Nanobody variants against a HicA family toxin

Target, a type II toxin-antitoxin system HicA family toxin: MSRKLPRITGKDLVKALQRADFRIVRIKGSHYHLYHDEKEVLVTIPVHSGKILAPKTLKCILKAAGISLDELDNLL

Starting nanobody, numbered sequentially along its chain: EVQLVESGGGLVQPGGSLTLSCAASGFTVSSFTMAWYRQAPGKKRELVAGIFIDGGTFYMDSVKGRFTISRDNAKNSVYLQMNSLRAEDTAVYYCAAHNQGGGGTPYWGQGTLVTVSS

Backbone model:
């Protein structure tokens, strides 16, 4: 079953990933770098005030983070 | 074939210093976020330090001020300078390459043992 990507900001995604036990290890300009201790993955999220993430960007971040769309829906 | 080969581990006294090296092949270290991890006996593997593609570094609080990660693009290598070593730094140290575009887990080296003991 294909699921529709939510229309969320980078800030929304940072909060969602923090709820999934990612933690911020570095902020450089608009880029938030998050790390998950158990998954041992690093992801980078662009955060621009009020800006909705492009669908391709969101897909790439979720793939790198190992987060499914169902998981993301529960974290929003 | 991606390979990461750590070296430089050994026995050192508390307060001593040690430099770990990670020689990479099959990819360019400047194209990945490179990191050092460590695993003490009976503990989970933990992130120690990293160097991002843009050259920015980060360190876990337990090693900040004592450890320095660096990258030498000409030698395709990453280093971890460890100063003021303590008994709790005893661990197998792993070099890792985080592929942001590929998803999944990082590439891992085989590890090098650091023992800090009097």
């Amino acid at each position: 079953m294909s699921r529709k990507l939510p229309r969320i900001t980078g800030k929304d995604l940072v909060k969602a990933l923090q709820r999934a036990d990612f933690r911020i290890v570095r902020i450089k300009g608009s880029h938030y770098h998050l790390y998950h201790d158990e998954k041992e993955v690093l992801v980078t999220i662009p955060v621009h005030s009020g800006k909705i993430l492009a669908p391709k960007t969101l897909k790439c971040i979720l793939k790198a983070a190992g987060i499914s769309l169902d998981e993301l829906d529960n974290l929003l | 074939e991606v390979q990461l080969v750590e070296s430089g581990g050994g026995l050192v006294q508390p307060g001593g210093s040690l430099t770990l090296s990670c020689a990479a092949s099959g990819f360019t270290v400047s194209s990945f976020t490179m990191a050092w991890y460590r695993q003490a006996p009976g503990k989970k593997r933990e992130l120690v330090a990293g160097i991002f593609i843009d050259g920015g570094t980060f360190y876990m609080d337990s090693v900040k001020g004592r450890f320095t990660i660096s990258r030498d693009n000409a030698k395709n290598s990453v280093y971890l300078q460890m100063n003021s070593l303590r008994a709790e730094d005893t661990a197998v140290y792993y070099c890792a390459a985080h592929n942001q575009g590929g998803g999944g887990t990082p590439y891992w080296g085989q590890g090098t043992l650091v023992t800090v003991s009097s």

All structures and effects on binding described here were computed, not measured in a laboratory.

The first design changed binder Phe52 to Trp in CDR2 and Thr105 to Glu in CDR3, and was predicted to bind far worse than the start. Phe52 had rested against target Arg26 and His33, while Thr105 only grazed target Lys39. The variant could not be placed reliably, which left the cause unclear.

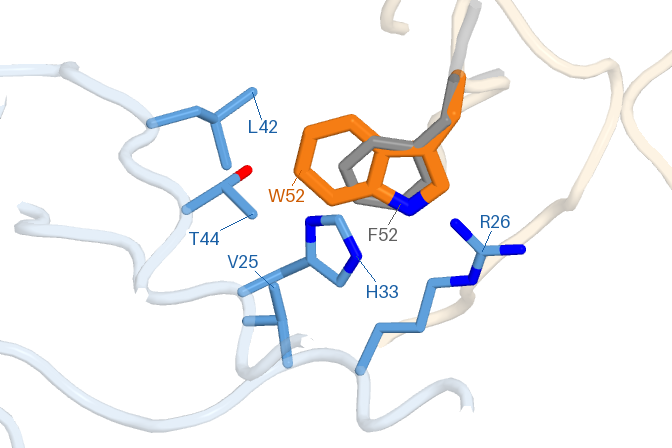
Phe52 to Trp near target Arg26 and His33, with the old side chain gray, the new one orange and target residues blue. Only one of the repeated predictions is pictured each time, with dashes for its possible hydrogen bonds; a bond that most other predictions lack is treated as absent in the text.

With Phe52 to Leu and Phe58 to Trp, both in CDR2, predicted affinity fell far below that of the start. No dependable binding mode emerged. Losing the flat ring beside target Arg26 and His33, or enlarging the one against target Val25 and Leu42, may have spoiled the fit.

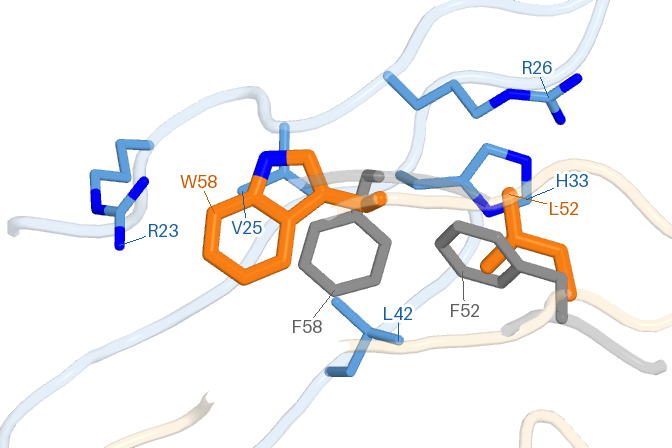
Phe52 to Leu and Phe58 to Trp, with target Val25, Arg26, His33 and Leu42.

Phe58 to Val, paired with Asn99 to Asp in CDR3, scored above the start and became the current lead. Valine kept the contact with target Val25 but gave up Leu42, and neither residue at position 99 touched the target steadily. Binder Tyr37 lost its hydrogen bond to target Tyr35, while binder Gln100 gained packing against target Val43 and Thr44 and a hydrogen bond to the Thr44 backbone. That new hold on a target strand may explain the gain, though neither edit could be credited alone.

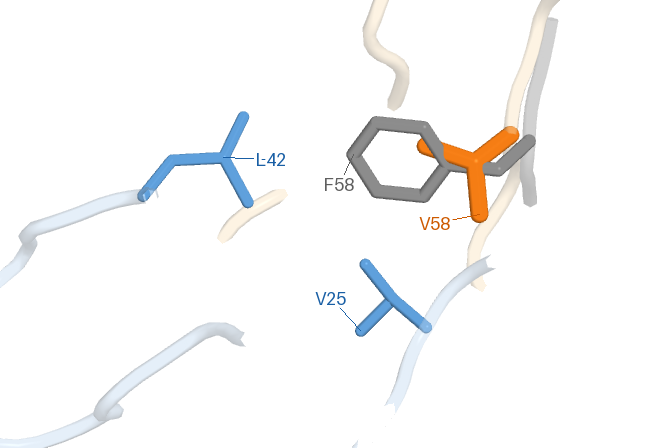
Phe58 to Val beside target Val25 and Leu42.

Thr33 to Ile in CDR1 and Asp54 to Tyr in CDR2 gave a design predicted to bind more weakly than the current lead. Ile33 only brushed the target. Tyr54 exchanged a salt bridge with target Arg26 for hydrogen bonds to Arg26 and His33 and packing against Lys28 and His33. Binder Thr57 added a backbone hydrogen bond to Arg26, and binder Lys44 lost its packing against target Glu38. The new contacts apparently did not repay the losses.

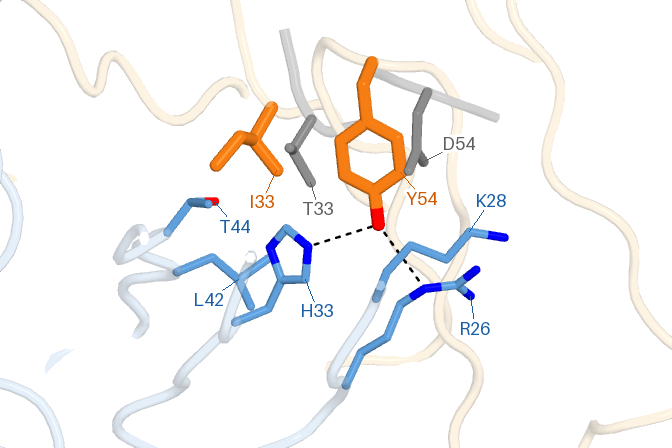
Asp54 to Tyr and Thr33 to Ile, with target Arg26, Lys28, His33 and Leu42.

Next came Phe52 to Thr with Gly56 to His in CDR2, which scored far below the current lead. The complex could not be modelled with confidence. Threonine probably covered too little of target Arg26 and His33, though histidine also added bulk where glycine had skimmed Arg26.

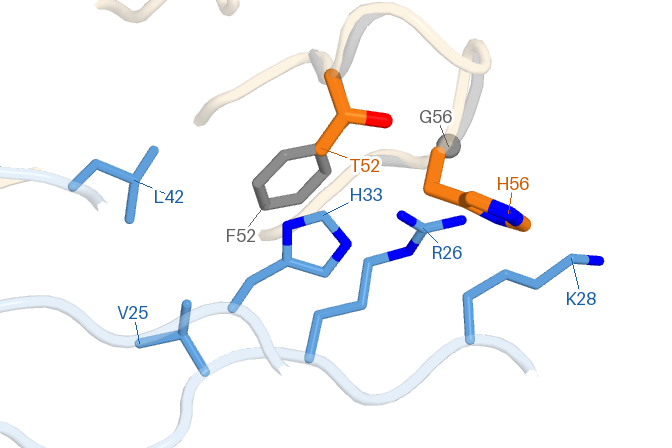
Phe52 to Thr and Gly56 to His, laid onto the earlier design's pose near target Arg26 and His33.

In CDR3, His98 to Leu and Gln100 to Leu lowered predicted affinity. Leu98 still met target Leu42 but no longer Val41. Leu100 lost glutamine's contacts with target Val43, Thr44 and Ala64, including the hydrogen bond to the Thr44 backbone, which a hydrocarbon side chain cannot form.

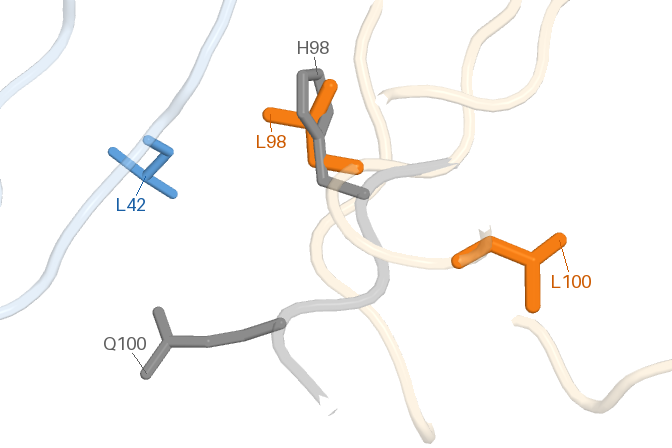
Gln100 to Leu and His98 to Leu with target Leu42, the old binder laid onto the new pose.

Phe52 to Arg, made alone, was predicted to bind far worse than the current lead. No trustworthy complex resulted. A positive charge beside target Arg26 could be repelled, but the poor showing of every design that replaced Phe52 suggested a broader need for the phenyl ring's size and shape.

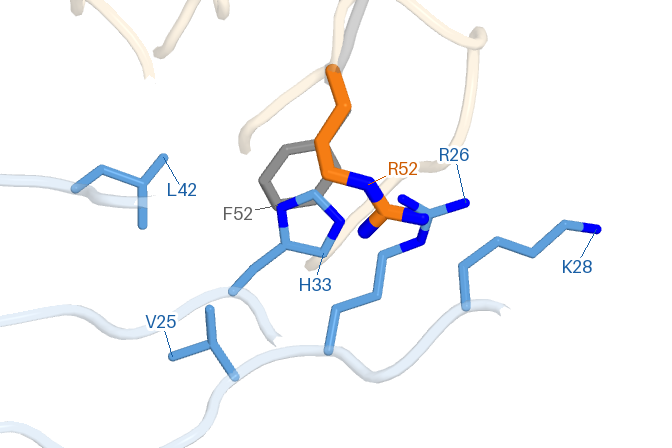
Phe52 to Arg, laid onto the earlier design's pose near target Arg26, Lys28 and His33.

Asp54 to Thr, together with Gly102 to Ser in CDR3, left predicted affinity about level, and neither edit was kept. Thr54 lost the salt bridge to target Arg26 and only grazed His31, while position 102 stayed at the fringe of target Lys63. Binder Thr57 gained a backbone hydrogen bond to Arg26 and binder Leu47 met target Leu42, perhaps compensating.

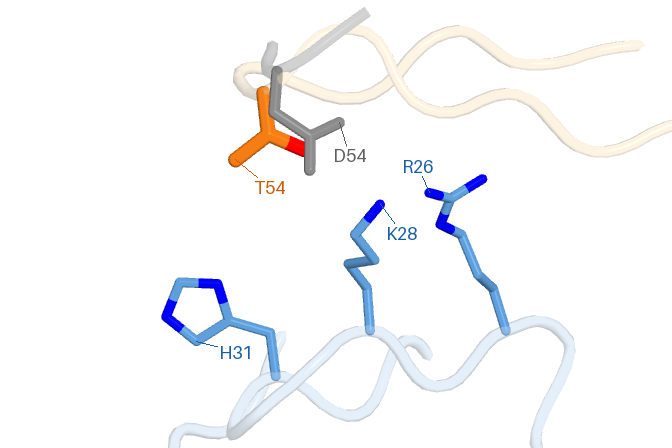
Asp54 to Thr among target Arg26, Lys28 and His31.

Changing His98 to Val and Gln100 to Val sent predicted affinity sharply down. The binder's placement became uncertain. Short, branched valines probably could not reproduce the reach of histidine to target Val41 and Leu42, or of glutamine to the Thr44 backbone.

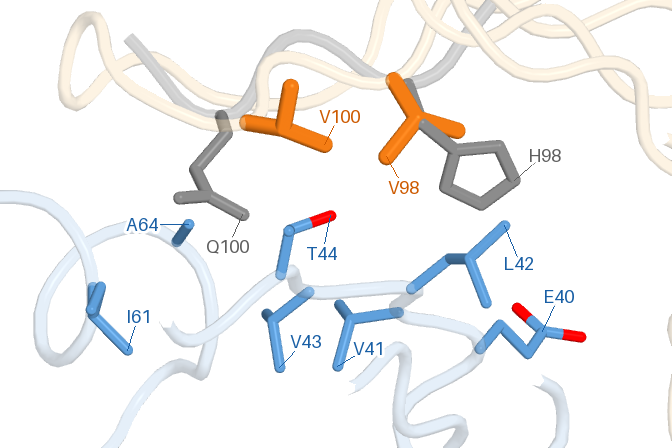
Gln100 to Val and His98 to Val, with target Val41, Leu42, Val43 and Thr44.

On its own, His98 to Leu scored far below the current lead. Leucine again kept target Leu42 and lost Val41. Packing also disappeared between binder Gln100 and target Val43, and between binder Trp108 and target Glu40, so histidine may help seat its neighbors. The contacts did not explain why this edit cost more alone than alongside Gln100 to Leu.

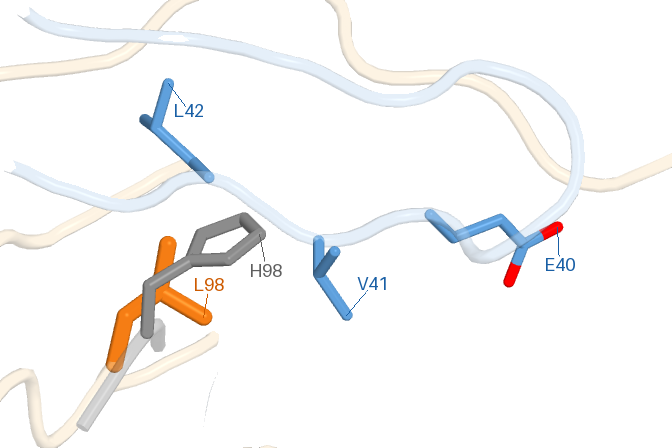
His98 to Leu beside target Glu40, Val41 and Leu42.

The design with Phe32 to Leu in CDR1 and Gly101 to Ser in CDR3 was predicted to bind more tightly and became the current lead. Position 32 had no stable target contact before or after, and Ser101 added just a glancing touch on target Cys60, in a helix. These contacts left the gain unexplained.

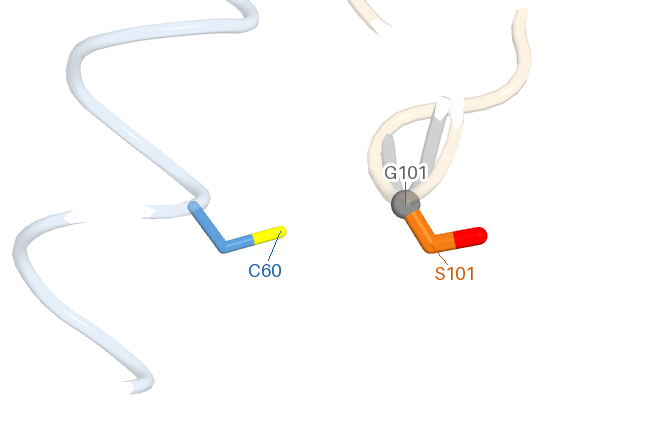
Gly101 to Ser near target Cys60.

After Thr33 to Trp and Gly103 to Trp, in CDR1 and CDR3, predicted affinity fell steeply. Both positions had been marginal to the interface. Now Trp33 lay against target Tyr35 and Leu42, and Trp103 against Lys63 and Gly66. However, binder His98 lost target Val41 and Leu42, and binder Gln100 lost Val43, suggesting that the large rings displaced more valuable contacts.

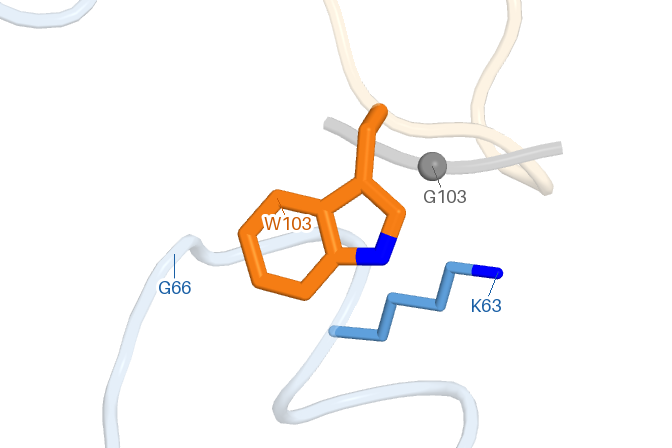
Gly103 to Trp with target Lys63 and Gly66.

Ile53 to Pro in CDR2 and Ser101 to Gly scored about even with the current lead, which was retained. Position 53 remained without a steady target contact, and glycine brushed target Cys60 as serine had. Packing gained between binder Val58 and target Val25 may have offset that lost between binder Phe52 and target Leu42.

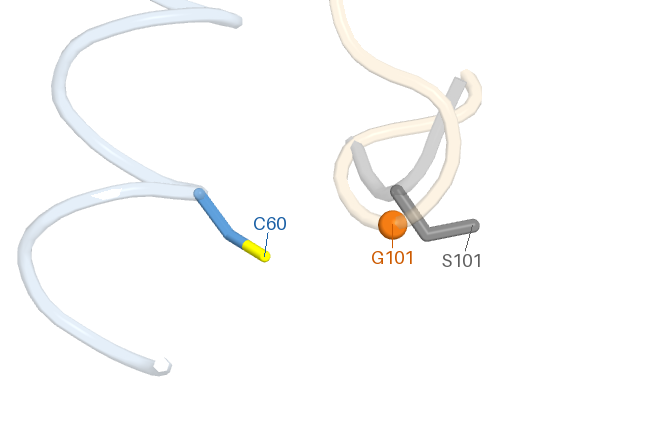
Ser101 to Gly near target Cys60.

Pro106 to Thr in CDR3 was predicted to bind far better, and this design became the current lead. Proline had lightly touched target Glu40, and threonine only added a similar touch on Val41. The larger changes lay elsewhere: binder Thr33 settled against target Leu42, binder Tyr37 hydrogen-bonded to the Glu40 backbone, and the backbone of binder Leu47 hydrogen-bonded to target Tyr35. Removing proline's constraint on the loop may have let the framework sit more snugly.

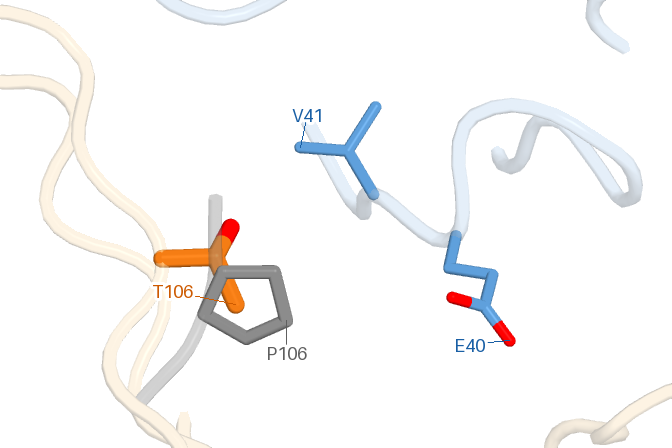
Pro106 to Thr beside target Glu40 and Val41.

Gly104 to Ser, also in CDR3, scored below the current lead. Glycine's light contact with target Lys63 and Ala64 vanished, and binder Gln100 lost its packing against Ile61 and Ala64 in the same target helix. The loop may need glycine's small size or backbone freedom here.

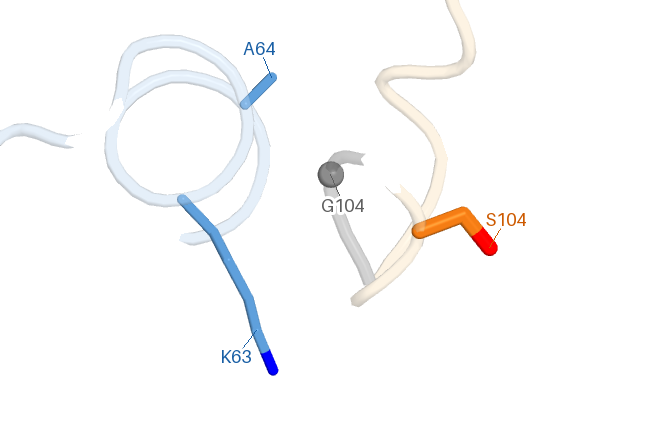
Gly104 to Ser near target Lys63 and Ala64.

One position earlier, Gly103 to Ser left predicted affinity essentially unchanged and was not carried forward. Both residues merely skimmed target Lys63, consistent with room for a small side chain.

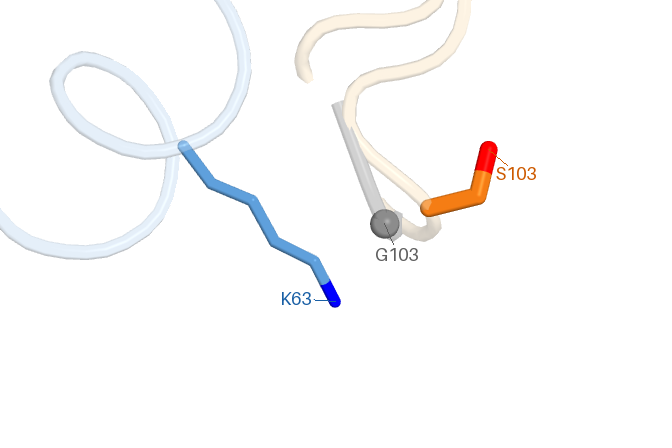
Gly103 to Ser near target Lys63.

Combining Gly103 to His with Gly104 to Leu gave a design predicted to bind more weakly. His103 still grazed target Lys63, but Leu104 had no stable contact. Binder Gly102 gained a backbone hydrogen bond to Lys63, and binder Thr105 met Lys63 and Ala64, while the hydrogen bond from binder Leu47 to target Tyr35 was lost. The result fitted a preference for Gly104 without isolating it.

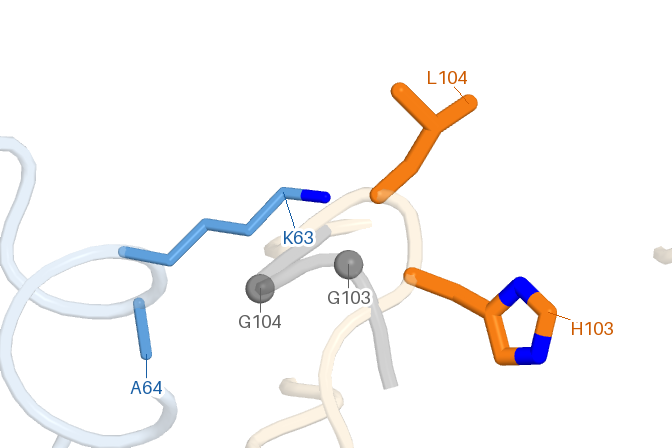
Gly103 to His and Gly104 to Leu, with target Lys63 and Ala64.

With Ser101 to Tyr and Thr105 to Tyr in CDR3, predicted affinity fell. Tyr101 only brushed target Thr44 and Cys60, and position 105 still found no steady partner. Binder Leu47 lost its hydrogen bond to target Tyr35 and binder Gln100 lost target Ile61, so the added bulk may have unsettled the fit.

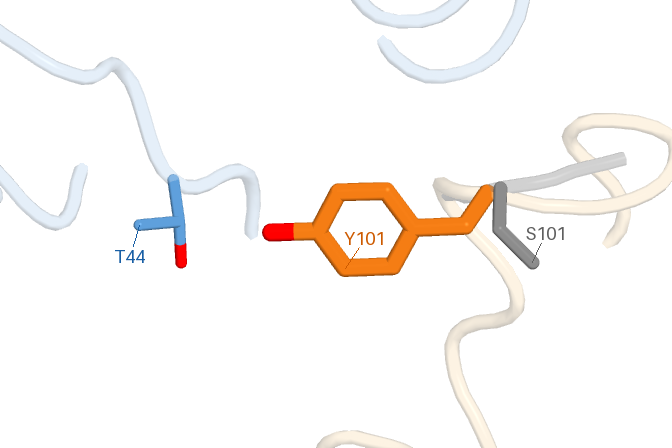
Ser101 to Tyr near target Thr44.

The best design overall carried Phe32 to Leu, Phe58 to Val, Asn99 to Asp, Gly101 to Ser and Pro106 to Thr. It was predicted to bind far better than the start, with a confidently modelled interface.

Final sequence: EVQLVESGGGLVQPGGSLTLSCAASGFTVSSLTMAWYRQAPGKKRELVAGIFIDGGTVYMDSVKGRFTISRDNAKNSVYLQMNSLRAEDTAVYYCAAHDQSGGGTTYWGQGTLVTVSS

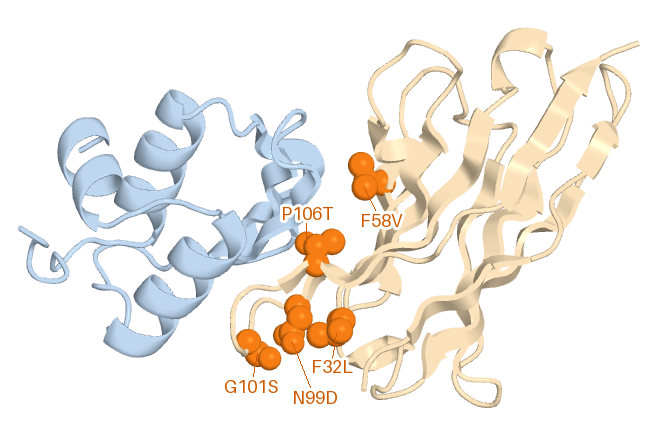
The whole final complex, with the target pale blue, the binder pale orange and side chains that differ from the start as orange spheres.

Against this target, the predictions favored a binder with the phenyl ring of Phe52 on target Arg26, His33 and Leu42, the imidazole of His98 on target Val41 and Leu42, and the long amide side chain of Gln100 reaching the target's Thr44 backbone, Ile61 and Ala64. Compact binder residues Thr33 and Val58 covered target Leu42 and Val25, respectively. The salt bridge from binder Asp54 to target Arg26 appeared replaceable. Framework residues, never edited, completed the interface: Lys44 and Arg45 paired with target Glu38 and Glu40, while Tyr37, Leu47 and Trp108 together covered target Tyr35, Glu40 and Leu42.

In CDR3, the predictions also favored glycine at 104 and threonine over proline at 106. They argued against replacing Phe52, putting aliphatic side chains at 98 and 100, or adding bulky residues across positions 101 to 105, where new contacts came with the loss of established ones.